# Refining a minibinder against GemA

The target was the regulatory protein GemA from Chloroflexota. Its binding site combined a helical surface, bearing both aromatic and charged side chains, with two loops.

Target sequence: MQNTPIQKEIAEQDYQAGFTRVMWFAKQARRRGWKLSDRQLVHEIIQRERAARIREKSSLPMIGAEVRSAAWNHGQADALRTLLRAQRENTKKGL

Starting binder, 63 residues: LTELEKLYLRLMGRFQSDHEKYSELAKNTKDLIKKFKYAFKADQASDGFEGAENLFKAAVAAR

Computed backbone of the complex, before any changes:
Amino acid sequence: MQNTPIQKEIAEQDYQAGFTRVMWFAKQARRRGWKLSDRQLVHEIIQRERAARIREKSSLPMIGAEVRSAAWNHGQADALRTLLRAQRENTKKGL
Amino acid sequence: LTELEKLYLRLMGRFQSDHEKYSELAKNTKDLIKKFKYAFKADQASDGFEGAENLFKAAVAAR
């Protein structure tokens, strides 16, 4: 069965929602002076990718598992990677 | 309630409990790295609650 154009649009919307939420949260944390740890960012990337794989195998939530789509979790992981890259670039520049 | 609806209500309760736990941990720590960690976990629990709530509503509507 092929995915419909609507199903692909929903996945893209989910991806962007997951991405945007992380970027929004990071902005709020920065305003409050909270610090982003490289280790914490890596840990969360791993958890987001694991959740996405679990969701791809099941349409139902598991106890303690992801209730969000695989696309949403991929969006979150990519935003976390963006933050990690930016943080590492700032460290190289001495910022 | 169907068995699926009961499952979603239990997930909502768990996410609510997690949100309360991590919000309190974030509030009480002075470690700015841990504040981010706990606040992010609380935010994830809030998103989980919303997702479980939407699944519950969909299950009720499907009757």

The binder's second helix initially made most of the contacts, reaching from the target's Trp34 loop across Phe25 to Arg21, Arg68 and Trp72. Its first helix met the target loop containing Pro61 and Val67.

All structures and binding outcomes here were predicted by computation, and none came from an assay. Each variant was compared with the baseline, meaning the best design up to that point, and a change was kept only if it improved on that design.

## 1. A52L

Leucine replaced Ala52, a second-helix residue that only grazed the target's Val67. The variant was inferior by the score. No reliable bound arrangement emerged, possibly because the larger side chain crowded a space suited to alanine.

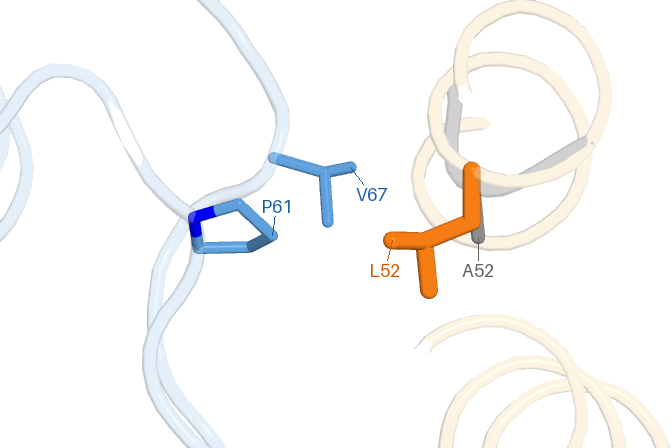
A52L is overlaid on the baseline pose, with the old side chain gray, the new one orange and target residues Pro61 and Val67 blue. These views use one predicted model apiece and draw its polar contacts as dashes; the description keeps to bonds found in a majority of the models.

## 2. K35V

The binder's Lys35, in the second helix, lay against target Trp34 and was changed to valine. By the score, the result was far inferior, and the binder could not be placed with confidence. Lysine's long hydrocarbon stem can rest along an aromatic ring, a reach that short, branched valine probably lacked.

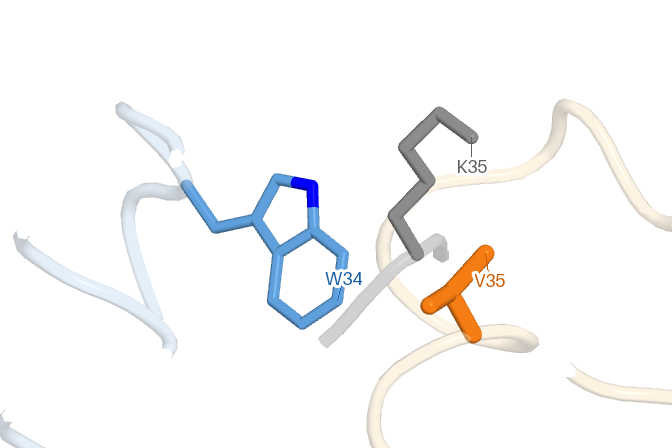
K35V is shown beside the target's Trp34.

## 3. K35M

The same lysine, the partner of target Trp34, was next changed to methionine. This variant was far inferior by the score and gave no dependable complex. Methionine is long and unbranched but neutral, so shape alone seemed insufficient. Lysine's positive charge may have mattered, perhaps through attraction to the tryptophan ring.

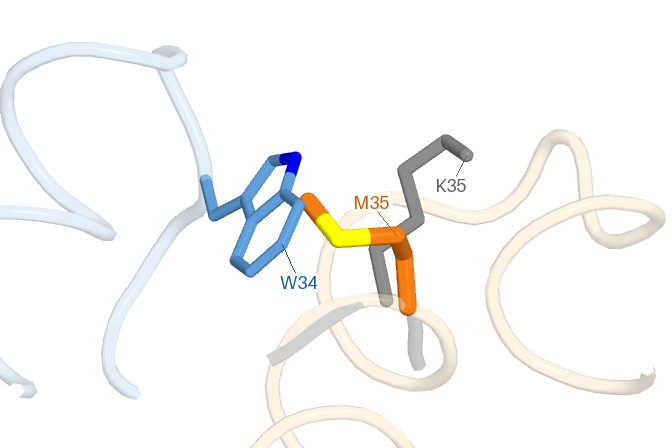
K35M is overlaid on the baseline pose next to target Trp34.

## 4. L32G

Glycine replaced Leu32, a second-helix residue that touched target Trp34 and Lys35 and shared a backbone-to-backbone hydrogen bond with the latter. The variant proved inferior by the score, with its placement uncertain. Glycine retains the atoms for that bond, but its flexibility and missing side chain probably left them poorly supported.

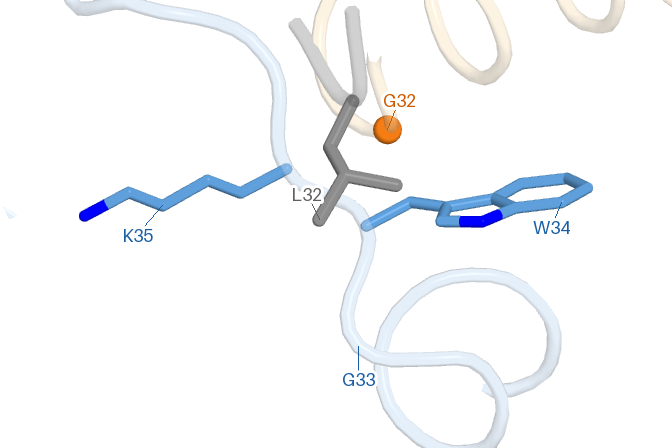
L32G appears with target residues Gly33, Trp34 and Lys35.

## 5. F40M

Phe40, which nestled against target Val22, Phe25 and Glu44 from the second helix, became methionine. The score marked this variant as far inferior. No convincing complex was predicted, suggesting that this patch needed a broad, rigid ring more than a flexible hydrophobic chain.

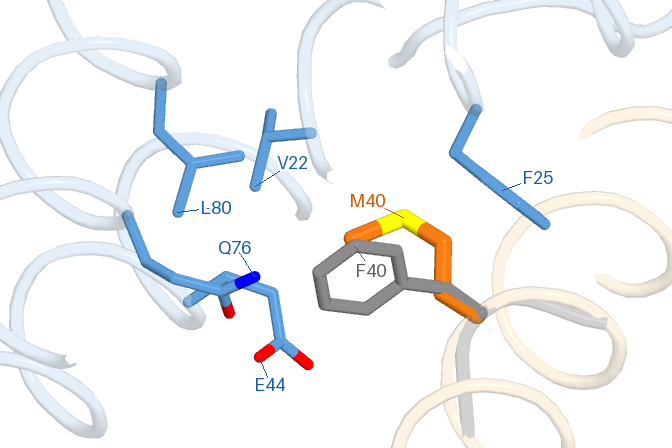
F40M is overlaid on the baseline pose among target Val22, Phe25, Glu44, Gln76 and Leu80.

## 6. K41R

Lys41 in the second helix, in marginal contact with target Glu44, was changed to arginine. The variant was superior by the score and became the baseline. Arg41 brushed both His43 and Glu44 of the target. Its broader charged group may have suited the glutamate better, although such light contacts did not fully explain the gain.

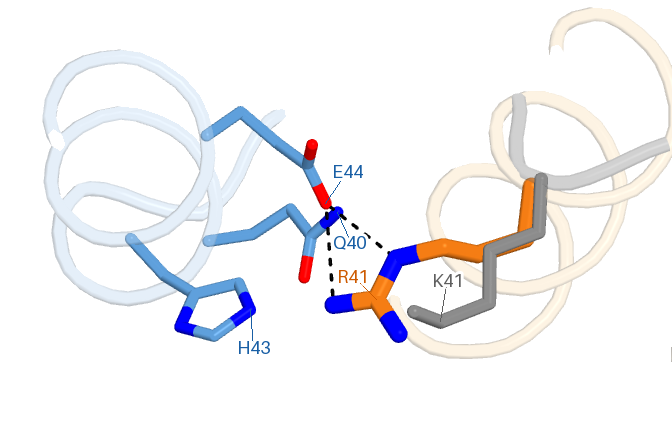
K41R is shown near target Gln40, His43 and Glu44.

## 7. K37Y

Tyrosine took the place of Lys37, a second-helix residue resting on target Gln40. Against the new baseline, it was inferior by the score. The binding geometry was unresolved, and a stiff ring may have fitted this polar neighbor less readily than flexible lysine.

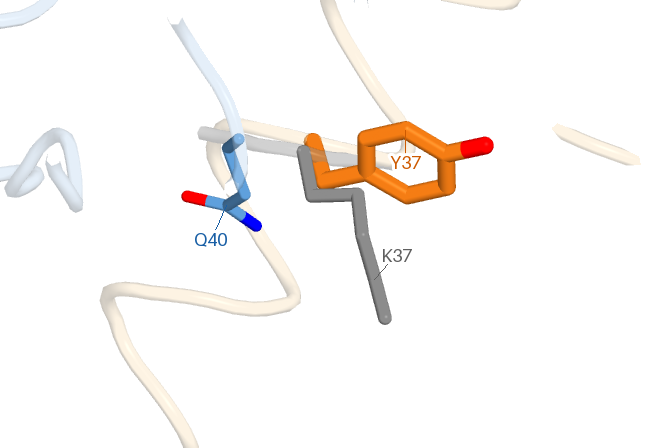
K37Y appears beside the target's Gln40.

## 8. Y8V

In the first helix, Tyr8 made only glancing contact with target Pro61 and was changed to valine. The result was far inferior by the score, with no trustworthy placement. So faint a contact hardly explained the loss, though valine's weak preference for helices may have contributed.

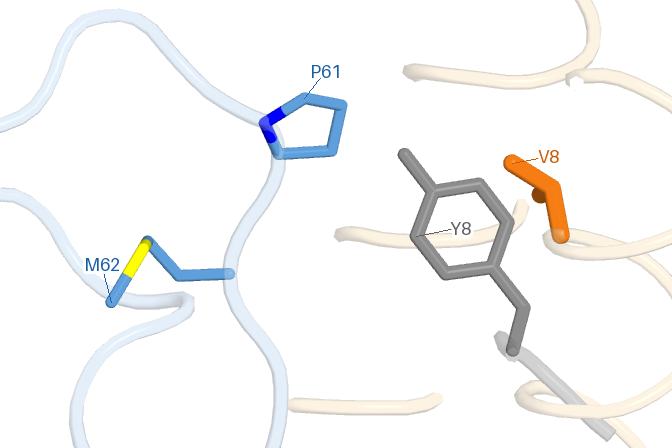
Y8V is shown with target Pro61 and Met62.

## 9. L32V

Valine replaced Leu32, which contacted target Trp34 and Lys35 and hydrogen-bonded to the Lys35 backbone. This variant was superior by the score, so the baseline now carried L32V + K41R. Val32 kept both interactions with target Lys35 but no longer leaned on Trp34. That contact was apparently dispensable, and a compact side chain may have fitted the loop more comfortably.

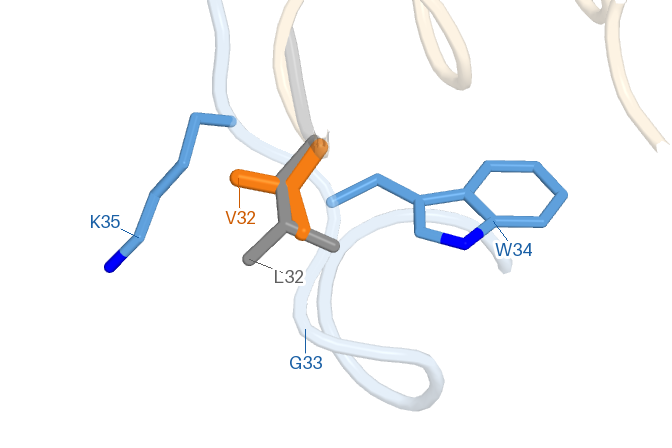
L32V is shown at the target loop of Gly33, Trp34 and Lys35.

## 10. V32G

The new Val32, with its packing and backbone bond to target Lys35, was changed to glycine. By the score, the variant was far inferior, and no reliable complex remained. Together with L32G, this suggested that the position tolerated a smaller side chain but still needed one.

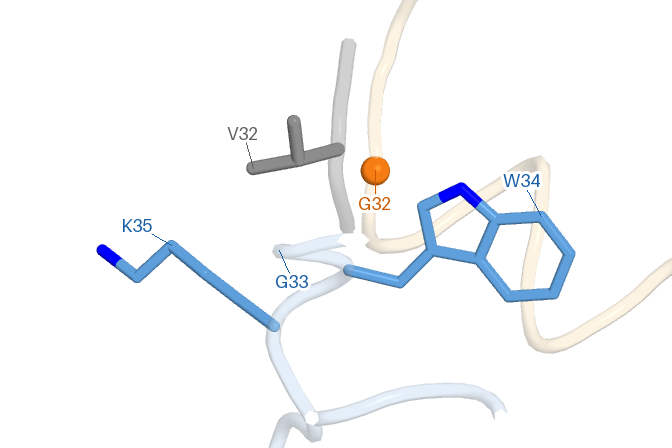
V32G appears alongside target Gly33, Trp34 and Lys35.

## 11. Y8A

Tyr8, still just skimming target Pro61, was shortened to alanine. The variant was inferior by the score, and Ala8 made no consistent contact with the target. Because alanine favors helices, helix preference alone could not explain this position. Tyrosine's bulk probably mattered too.

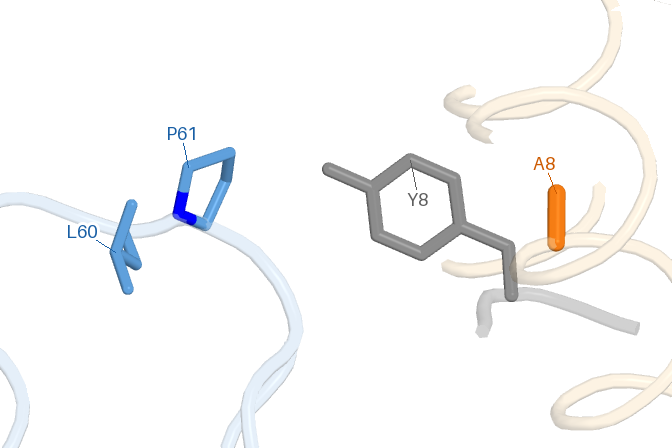
Y8A is shown near target Leu60 and Pro61.

## 12. Y8R

Arginine was then placed at position 8, where tyrosine had lightly met target Pro61. The score rated it inferior. Arg8 found no lasting partner, although the binder's Leu7 gained contact with target Ile63. A long, charged chain seemed a poor substitute for the aromatic ring.

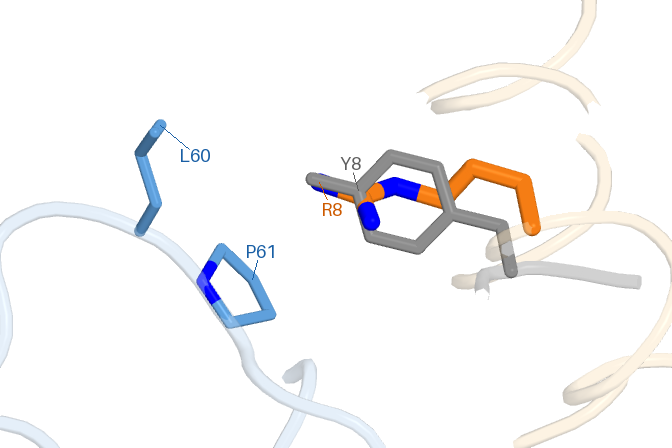
Y8R appears with the target's Leu60 and Pro61.

## 13. L4V

Leu4, a first-helix residue with no persistent target contact, became valine. The variant was essentially level by the score, and the baseline stayed as it was. Val4 also made no regular contact, consistent with a position outside the interface.

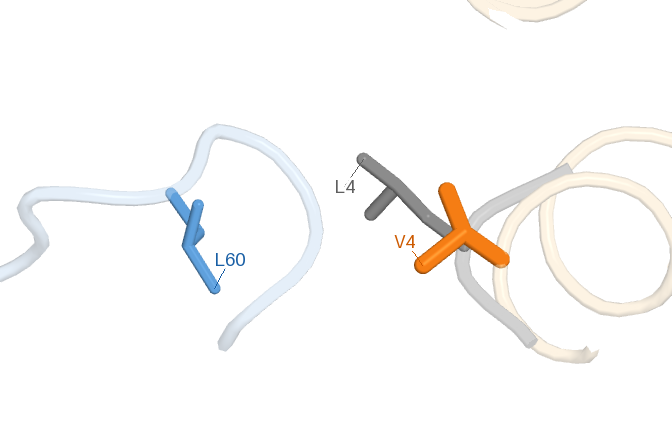
L4V is shown with target Leu60.

## 14. I33E

Ile33, which lay against target Lys35 from the second helix, was changed to glutamate. The outcome was far inferior by the score, and the binder's position became uncertain. Although glutamate could in principle pair with lysine, isoleucine had probably been covering the lysine's hydrocarbon stem, a role ill suited to a carboxylate.

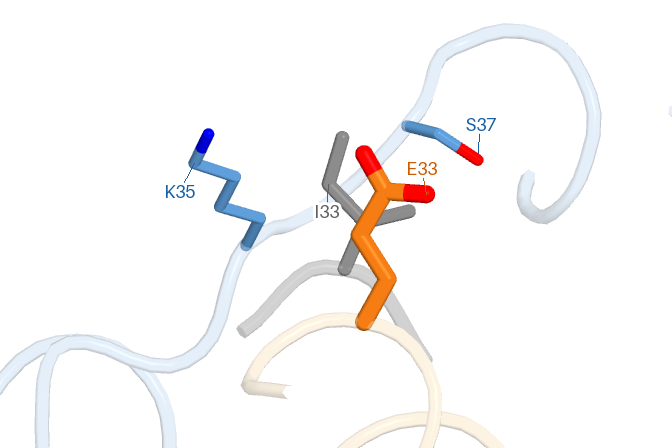
I33E appears beside target Lys35 and Ser37.

## 15. L11P

Proline replaced Leu11, a first-helix residue that contacted target Ala65 in this baseline. The variant came out inferior by the score. Pro11 touched target Met62 instead, but proline lacks the backbone hydrogen that helical bonding requires and probably disturbed the helix.

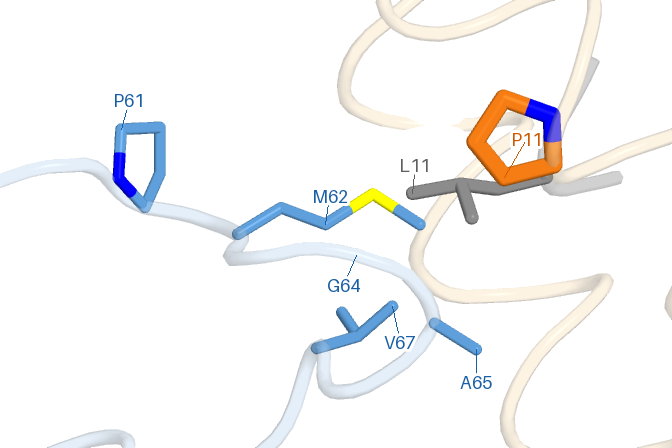
L11P is shown with target Pro61, Met62, Gly64, Ala65 and Val67.

## 16. K35R

The binder's Lys35, still lying on target Trp34, was changed to arginine. By the score it was far inferior, yielding no credible bound arrangement. Arginine preserved the charge and methionine had approximated the shape, yet neither sufficed. The position appeared to need lysine's combination of a slender chain and a compact charged tip.

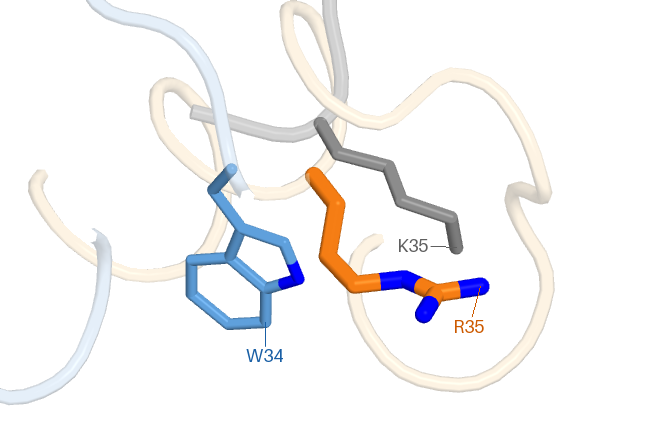
K35R appears next to the target's Trp34.

## 17. D47A

Asp47 in the second helix, which formed a salt bridge with target Arg68 and touched Trp72, became alanine. The variant was far superior by the score, making L32V + K41R + D47A the baseline.

Ala47 sat against target Arg21 and Trp72, and its backbone hydrogen-bonded to Arg68. Nearby, the binder's Gln44 gained packing against target Arg48, and its Glu50 gained a salt bridge to target Arg21. A small, helix-favoring residue probably allowed a closer fit without the cost of stripping water from a carboxylate, outweighing the lost salt bridge.

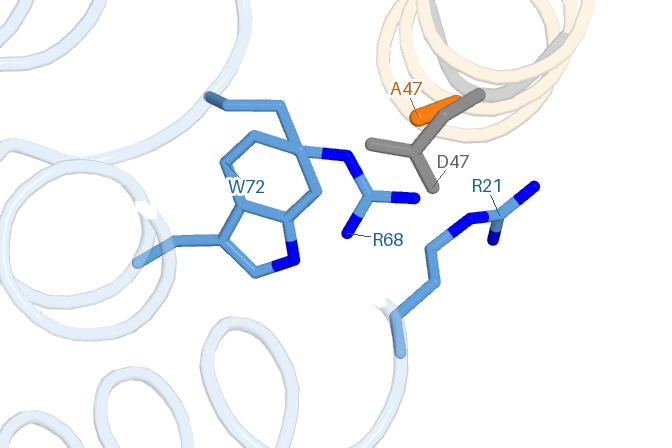
D47A is shown among target Arg21, Arg68 and Trp72.

## 18. F36L

Leucine replaced Phe36, a second-helix residue surrounded by target Phe25, Ala29, Trp34 and Leu36. The variant was far inferior by the score and could not be positioned reliably. Leucine is hydrophobic but probably lacked the size and flat face needed to span those residues.

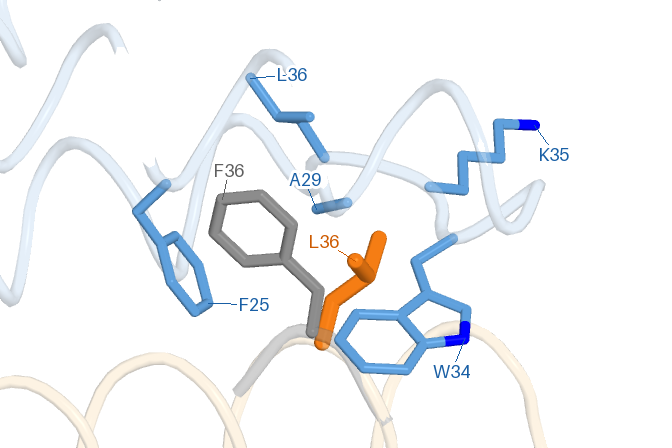
F36L is overlaid on the baseline pose near target Phe25, Ala29, Trp34 and Leu36.

## 19. A47P

Ala47, which touched target Arg21 and Trp72 and bonded through its backbone to Arg68, was changed to proline. The score placed this variant as far inferior. Pro47 retained only the Trp72 contact. The binder's Phe36 also lost target Trp34, and its Gln44 lost both packing and a hydrogen bond with target Arg48. Such scattered losses suggested that proline had distorted the helix.

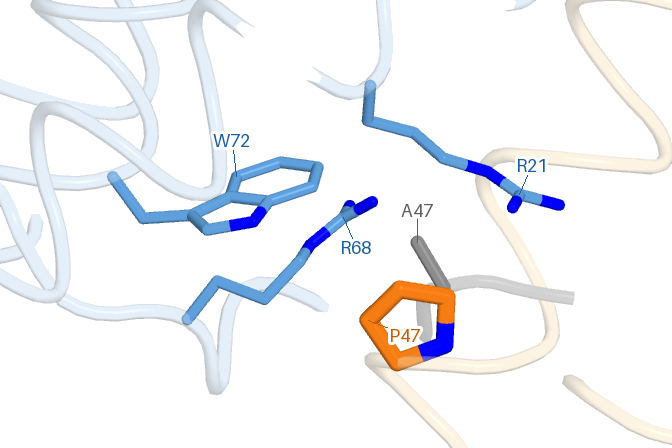
A47P appears with target Arg21, Arg68 and Trp72.

## The resulting design

The best design carried L32V + K41R + D47A. It was far superior to the starting binder by the score, and its interface was predicted with confidence.

Final sequence: LTELEKLYLRLMGRFQSDHEKYSELAKNTKDVIKKFKYAFRADQASAGFEGAENLFKAAVAAR

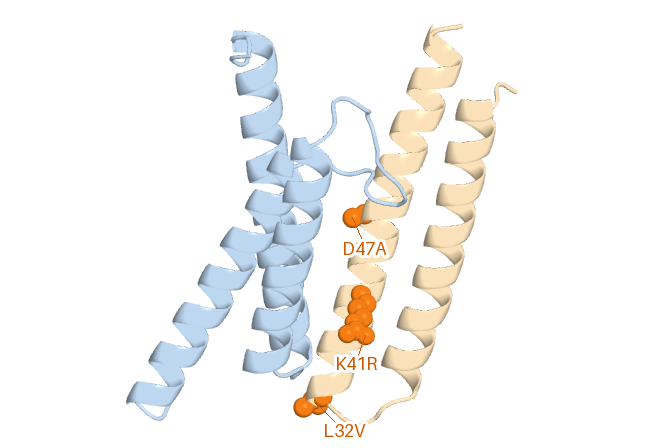
The whole final complex is shown with the target pale blue, the binder pale orange and the side chains changed by L32V + K41R + D47A as orange spheres.

## What GemA wanted from a binder

The predictions favored an interface built on the binder's second helix, with aromatic Phe36 and Phe40 against target Phe25, and lysine at position 35 against target Trp34. Beside target Lys35, they preferred compact valine at binder position 32 and hydrophobic isoleucine at 33. Alanine suited position 47, next to target Trp72.

Polar contacts surrounded this core in the final model. The binder's Lys37 met target Gln40, and Arg41 formed a salt bridge with target Glu44. Its Gln44 hydrogen-bonded to target Arg48 and Gln76, Asp43 paired with target Arg21, and Glu50 paired with target Arg21 and Arg68, although these three positions were never varied. In the first helix, Leu7, Tyr8 and Leu11 covered target Met62, and tyrosine outperformed every alternative tried at position 8.

The predictions disfavored proline at binder positions 11 and 47, glycine at 32, acidic side chains at 33 and 47, tyrosine at 37 and leucine at 52. They also argued against seemingly conservative changes at 35, 36 and 40, where keeping charge or hydrophobicity alone was not enough.